# Mutating a minibinder against a Mitsuaria protein

The target is the alkyl sulfatase dimerisation domain-containing protein from Mitsuaria sp. 7.

Target sequence: MLGDDVAAAEQALLSINPDEANDTRGFSWNTYVLTTVALFRKDRAAFDAQCEAHQRATEADAENAMNLKVLAGLAECFGKPYREAYGRCRPND

Starting binder: NKSPAELAKERRLIEANKKFIKARIRLIGDDPEVEKRIDELAESAKSLKEFQIEGPKILDDFARSQ

Predicted starting complex, target first:
Amino acid sequence: MLGDDVAAAEQALLSINPDEANDTRGFSWNTYVLTTVALFRKDRAAFDAQCEAHQRATEADAENAMNLKVLAGLAECFGKPYREAYGRCRPND
Amino acid sequence: NKSPAELAKERRLIEANKKFIKARIRLIGDDPEVEKRIDELAESAKSLKEFQIEGPKILDDFARSQ
Repeated sequence: MLGDDVAAAEQALLSINPDEANDTRGFSWNTYVLTTVALFRKDRAAFDAQCEAHQRATEADAENAMNLKVLAGLAECFGKPYREAYGRCRPND
Repeated sequence: NKSPAELAKERRLIEANKKFIKARIRLIGDDPEVEKRIDELAESAKSLKEFQIEGPKILDDFARSQ
């Protein structure tokens, strides 16, 4: 369980694109990844900061909305297994 | 036209995104057919952004069906 979360966080971080503003414009993969990594690391402060950044990205570009809904579920069930938090905890789905 | 370096970066990032989705599939329910769909999308996607939009849709459909 914890080892699987560590491995998933490592894979997530490899997907960060430092050039994302140039490559995909307003679509924010990086804040989604960093929020997810914070969940895997059980780092609530980092999670909240990155989730707020993703919320701002969604306000600027609606293409971010699906991932924001995922993050809302993760926030609601912070500390639950990822399987539960990802698919089963979304407010007002 | 993308330069060879831009194409290589894009392929590297698609591969990393694919592995991240697969890691999450395994945490949710470990379904080889869903992993195969992700592999197929990684091969067919025309851009990093296409993969980043369409890949999570496949993951979300899988997660919600569990």

All structures here are computed, and every binding outcome is a prediction from them, not a measurement.

## 1. What does Q52M do?

Q52, on the binder's third helix, rests against target F27 and W29.

Prediction: The mutation is expected to be harmless, and the starting design remains the running best. Methionine touches the same aromatic rings, suggesting that the amide is dispensable. Target W29 loses its contact with binder P56 and its hydrogen bond to binder N17.

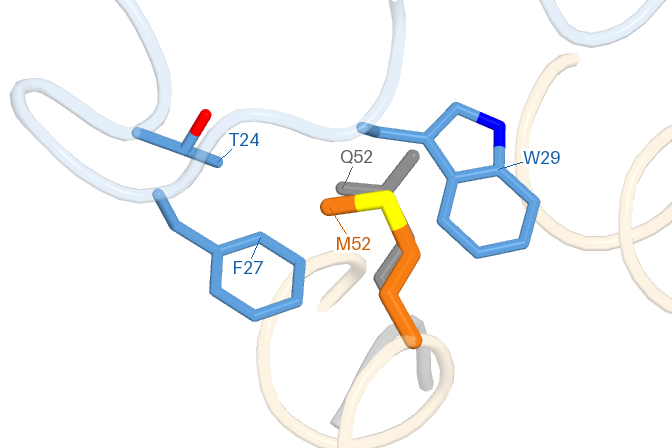
Q52M beside target T24, F27 and W29, with the old side chain gray, the new one orange and target residues blue. Only one of the repeated predictions is pictured each time, with dashes for its possible hydrogen bonds; the discussion ignores those that don't recur across predictions.

## 2. How do F20H, A23R, L27P and K57R fare together?

On the binder's first helix, F20 sits among target Q11, A12, W29 and T36, A23 meets target A8, and L27 touches target D4, F40 and Y82. On the third helix, K57 lies against target M66.

Prediction: This candidate is predicted to bind worse. H20 stays by target W29 and R23 reaches target A7, A8 and Q11, but P27 keeps only target Y82 and R57 scarcely reaches M66. A helix-straining proline and a more polar ring at position 20 are plausible causes, though neither is isolated.

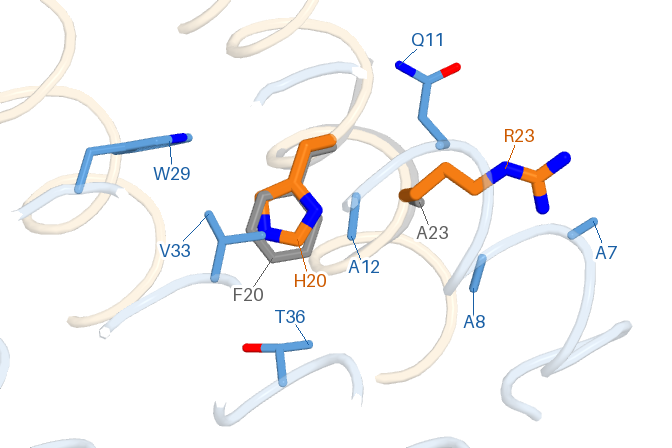
F20H and A23R with target A7, A8, Q11, A12, W29, V33 and T36.

## 3. What about R24M, K49N, P56A and R64H?

Binder R24 hydrogen-bonds to target Y32 and touches Y82, while K49 meets target T24 and F27 and pairs with E63. Binder P56 rests on target W29, and R64 pairs with target D93 near the like-charged R90.

Prediction: Predicted affinity is lower. M24 touches target Y32, Y82 and Y86 without a hydrogen bond, N49 shifts to target R25, A56 only grazes the surface, and H64 hydrogen-bonds to target D93. Lost salt bridges and looser packing at position 56 may both contribute.

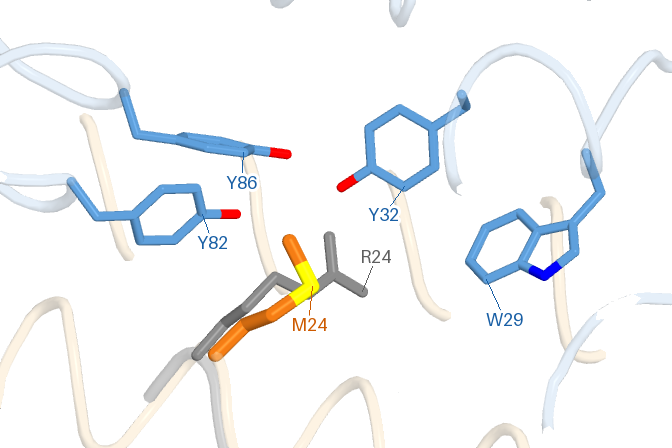
R24M among target W29, Y32, Y82 and Y86.

## 4. What happens with N17S?

Binder N17, on the first helix, both touches and hydrogen-bonds to target W29.

Prediction: The mutation is expected to help, and this candidate becomes the running best. Serine still touches W29 but gives up the hydrogen bond. Binder L13, F20 and R24 gain packing against target S15, V33 and Y32, respectively, so the smaller side chain may let the helix settle more snugly.

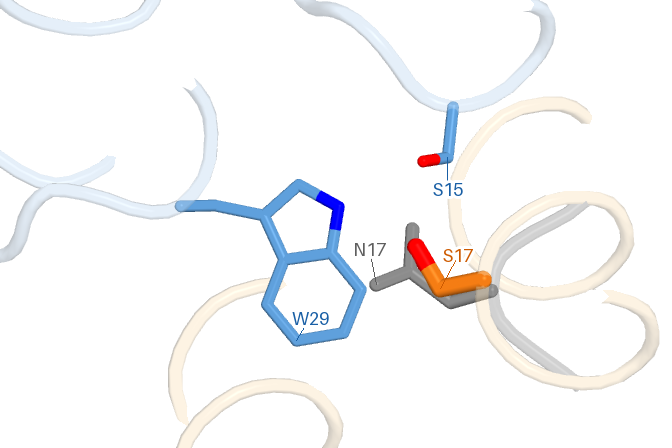
N17S beside target S15 and W29.

## 5. How does A23L fare?

Binder A23 places its methyl group against target A8.

Prediction: Leucine is expected to hurt. It meets target Q11 instead of A8, and binder A16 gains a backbone hydrogen bond to Q11. Alanine probably fits better where the two helices approach closely.

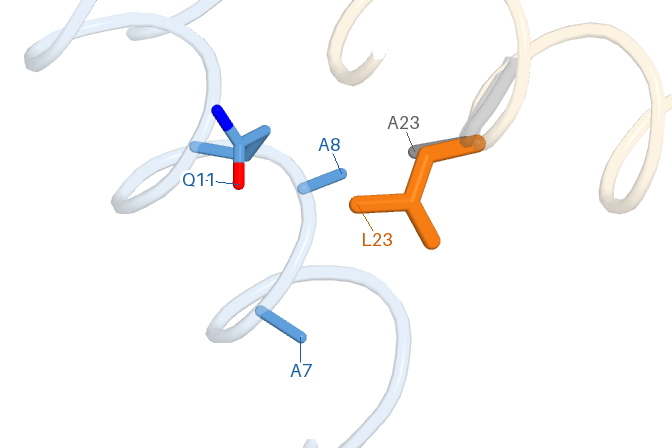
A23L near target A7, A8 and Q11.

## 6. What does I53K change?

Binder I53, on the third helix, leans on target F27.

Prediction: Predicted affinity is about the same, so the running best stands. Lysine keeps the F27 contact and adds a salt bridge to target E63. The cost of drawing charged groups away from water may offset their attraction.

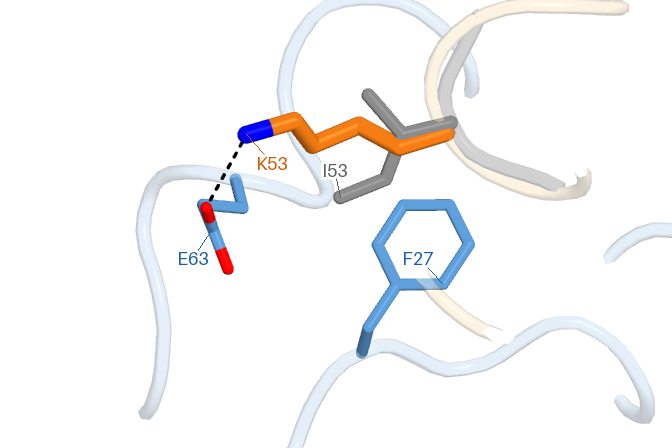
I53K with target F27 and E63.

## 7. What is the effect of I25L?

Binder I25, on the first helix, has no lasting contact with the target.

Prediction: The swap is predicted to be harmless, but is not kept. Leucine makes no lasting contact either, which probably explains the indifference.

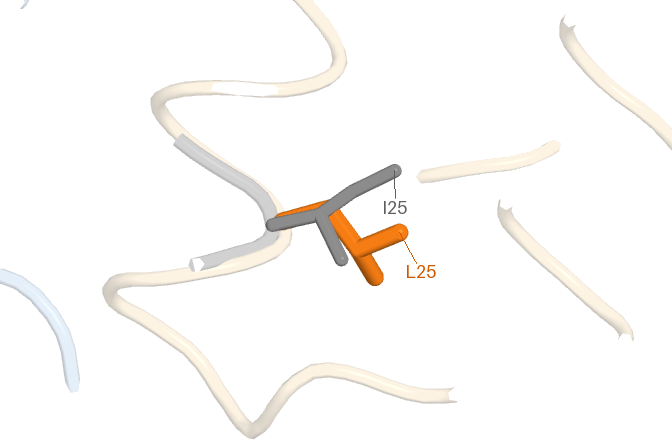
I25L, with no target residue near enough to draw.

## 8. How do R12F, F20Y, L59F and D60E combine?

Binder R12 grazes target L14, and F20 nestles among target Q11, A12, W29, V33 and T36. Binder L59 touches target Y86, while D60 meets target M66 and pairs with R90.

Prediction: The combination is predicted to be harmful. F12, F59 and E60 keep their partners, with E60 adding a hydrogen bond to target Y86, while Y20 loses target T36. Other losses include the salt bridge from binder K9 to target D23. The added bulk may shift the fit, but no single mutation can be blamed.

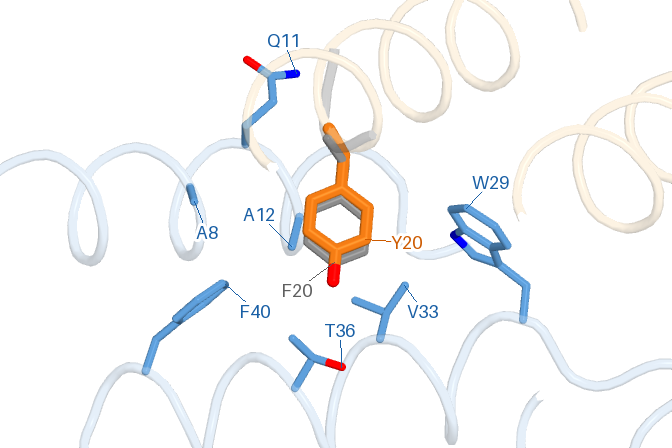
F20Y amid target A8, Q11, A12, W29, V33, T36 and F40.

## 9. What does K19A do?

Binder K19, on the first helix, lies against target Q11.

Prediction: Little change in binding is expected, and the running best stays. Alanine still touches Q11, suggesting that lysine's length and charge add little.

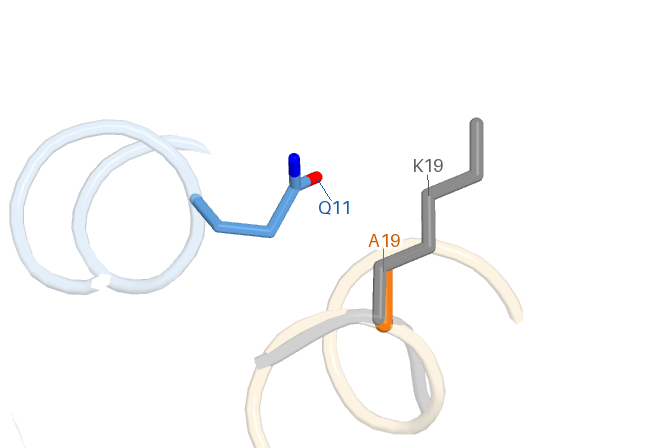
K19A beside target Q11.

## 10. What about R12L?

Binder R12, on the first helix, only brushes target L14.

Prediction: This candidate is predicted to bind about as well, and is set aside. Leucine finds no stable partner, and binder L13 loses contact with target S15. Position 12 seems too peripheral to matter much.

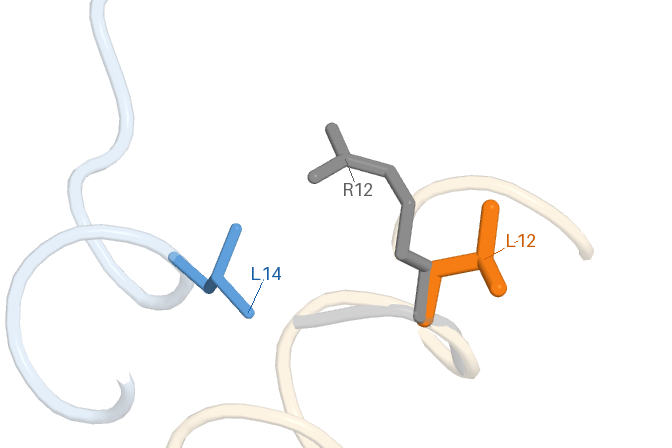
R12L near target L14.

## 11. How does L27Y fare?

Binder L27, late in the first helix, contacts target D4, F40 and Y82.

Prediction: Tyrosine is predicted to be harmless, and the running best keeps leucine. The ring touches target A8, F40 and Y82, and the residue hydrogen-bonds to target D5. Losses nearby may cancel the gain: binder F20 leaves target Q11, and binder A23 leaves target A8.

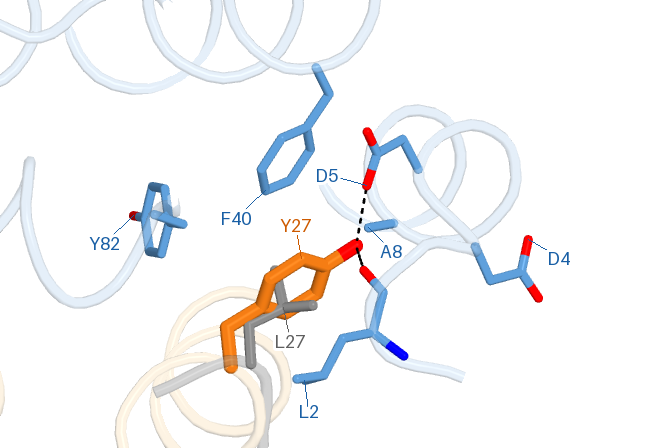
L27Y with target L2, D4, D5, A8, F40 and Y82.

## 12. What happens with R24E, E40S, L41I and I53K?

Binder R24 touches target Y32 and Y82, hydrogen-bonding to Y32, and I53 rests on target F27. E40 and L41, on the binder's second helix, make no lasting target contact.

Prediction: Predicted affinity is higher, and all four mutations enter the running best. E24 hydrogen-bonds to both tyrosines, while S40 and I41 remain off the interface. K53 takes over target E63 from binder K49, which now pairs with target E20 and hydrogen-bonds to the backbone of target F27.

A carboxylate is a good acceptor for tyrosine hydroxyls, and I53K alone changed little, so R24E is an appealing explanation. It is not isolated, however, and the credit belongs to the set.

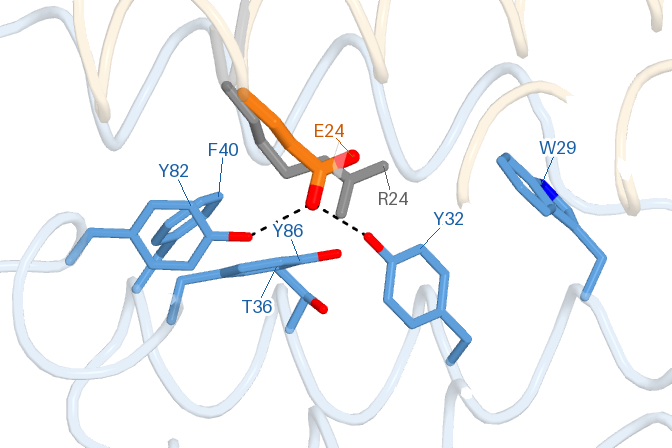
R24E among target W29, Y32, T36, F40, Y82 and Y86.

## 13. What does P56M change?

Binder P56 sits within the third helix, touching target W29.

Prediction: The mutation is predicted to be helpful and joins the running best. Methionine spreads across target F27, W29 and Y32. Its flexible, nonpolar chain probably suits this aromatic patch, and removing proline may also steady the helix.

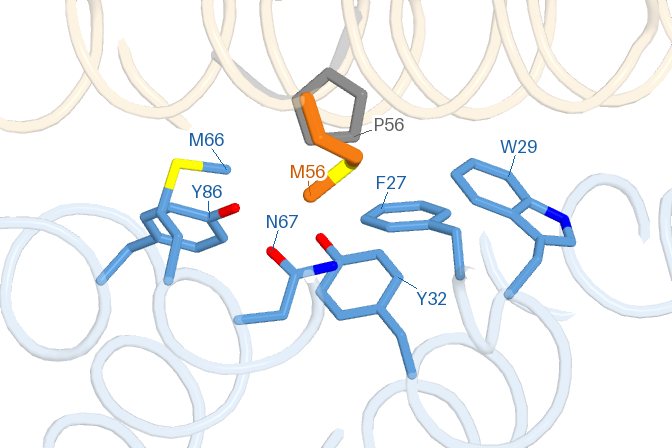
P56M with target F27, W29, Y32, M66, N67 and Y86.

## 14. How do L27G, K49L, K57F and A63W fare together?

Binder L27 touches target D4, F40 and Y82, and K49 engages target E20 and F27. Binder K57 and A63 meet target M66 and Y86, respectively.

Prediction: Together they are expected to hurt. G27 and F57 hardly reach the target, and L49 touches target T24 and F27 without lysine's salt bridge or hydrogen bond. W63 extends over target Y86, G87 and R88, which apparently cannot make up for the losses.

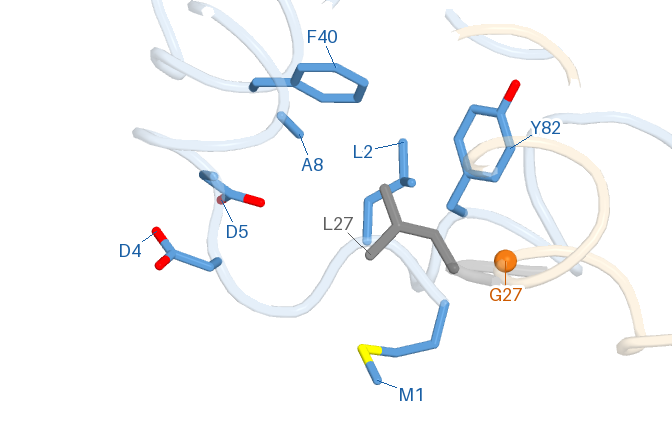
L27G near target D4, D5, A8, F40 and Y82.

## 15. What is the effect of K9H?

Binder K9, early in the first helix, forms a salt bridge with target D19.

Prediction: Predicted affinity holds steady, and the running best is unchanged. Histidine only skims target N17 and D19, so this outlying salt bridge seems to contribute little.

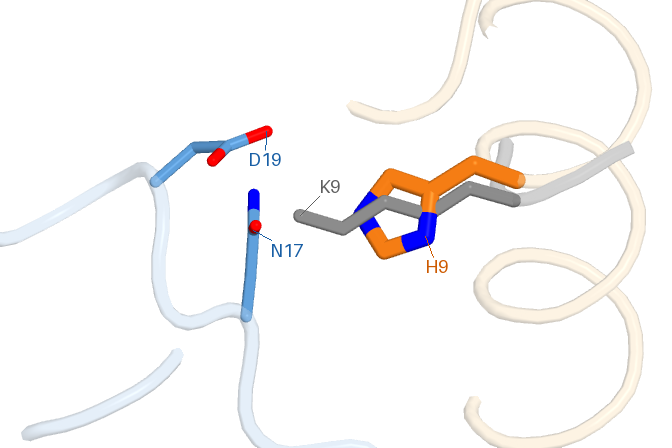
K9H beside target N17 and D19.

## 16. What does A16G do?

Binder A16, on the first helix, tucks against target L14 and S15.

Prediction: Glycine is expected to be harmless, but is not carried forward. It makes only glancing contact with target Q11 and S15, while binder S17 gains a hydrogen bond to target W29 that may compensate.

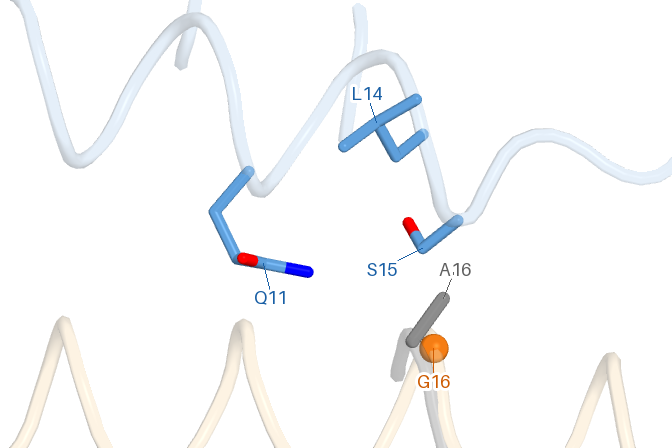
A16G with target Q11, L14 and S15.

## 17. How does F20Y fare on its own?

Binder F20 now sits among target Q11, A12, W29, Y32, V33 and T36.

Prediction: The candidate is predicted to bind about equally well, so phenylalanine stays. Tyrosine loses target Y32, reaches A8 and F40, and hydrogen-bonds to T36. In this design the site appears to accept either ring.

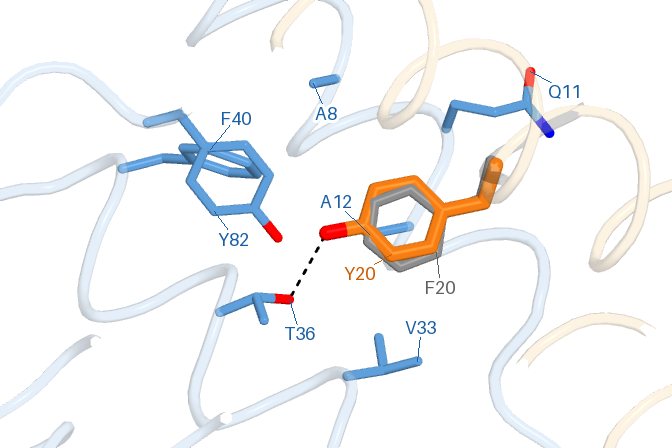
F20Y amid target A8, Q11, A12, V33, T36, F40 and Y82.

## 18. What happens with K53E?

Binder K53 lies against target F27 and forms a salt bridge with target E63.

Prediction: The charge reversal is predicted to be harmless, and the running best stands. Glutamate keeps the F27 contact despite sitting near the negative E63. Isoleucine, lysine and glutamate all touch that ring, suggesting that charge matters little here.

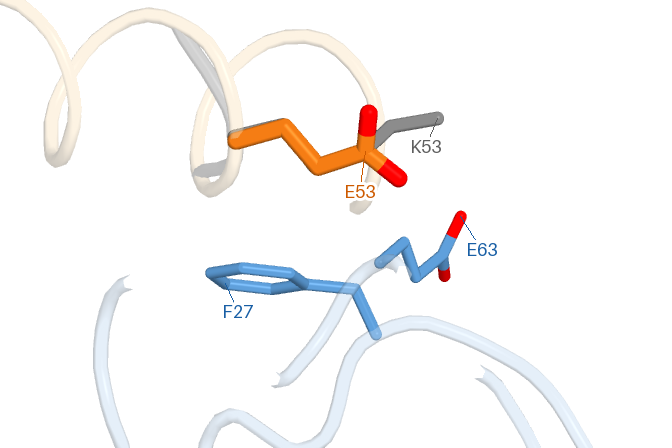
K53E beside target F27 and E63.

## 19. What about L13Y, F20D, A23V and Q52K?

Binder L13 touches target N17, F20 fills the site around target W29 and V33, A23 meets target A8, and Q52 rests on target F27 and W29.

Prediction: This candidate is predicted to bind worse. Y13 adds target P18, V23 adds target Q11, and K52 pairs with target E20 as binder K49 loses that partner. D20 retains only target A12 and W29. A small, charged residue in this largely nonpolar site is a likely cost, though the other mutations may share the blame.

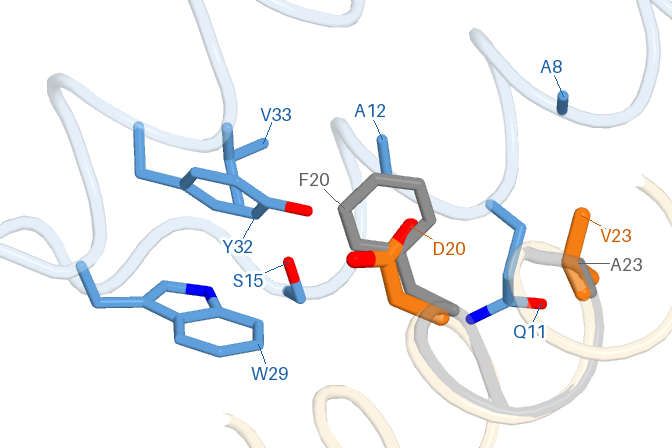
F20D and A23V with target A8, Q11, A12, S15, W29, Y32 and V33.

## What does this target want from a binder?

The overall best design is candidate 13, carrying N17S, R24E, E40S, L41I, I53K and P56M. It is predicted to bind far better than the start, and its interface is modelled with confidence.

Final binder: NKSPAELAKERRLIEASKKFIKAEIRLIGDDPEVEKRIDSIAESAKSLKEFQKEGMKILDDFARSQ

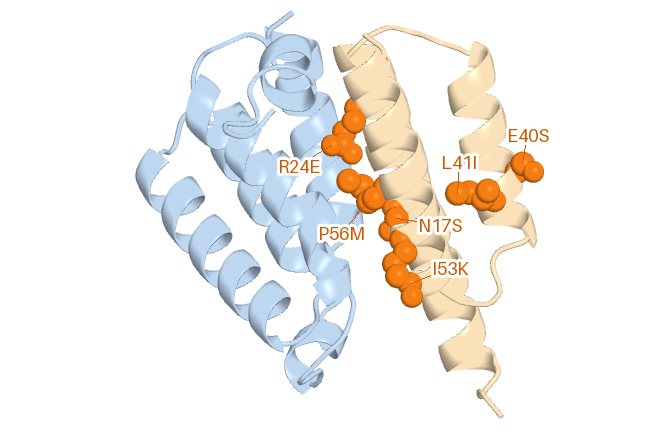
The final complex, with the target pale blue, the binder pale orange and side chains that differ from the start as orange spheres.

The predictions favor a binder whose first and third helices cover the target's aromatic F27, W29, Y32, Y82 and Y86. On the first helix, they favor a small serine at 17, phenylalanine or tyrosine at 20, alanine at 23, and leucine or tyrosine at 27. Glutamate at 24 links target Y32 and Y82, although its support comes from a combined change.

On the third helix, methionine is favored over proline at 56. The best design also keeps lysine at 49 and aspartate at 60, paired with target E20 and R90, though neither is tested alone. Binder positions 9, 12, 16, 19, 25, 52 and 53 tolerate the single mutations tried, and adding or removing one salt bridge need not move predicted affinity.

The predictions argue against leucine at 23. More tentatively, because these mutations come in groups, they also disfavor histidine or aspartate at 20, proline or glycine at 27, and removing the charge at 49.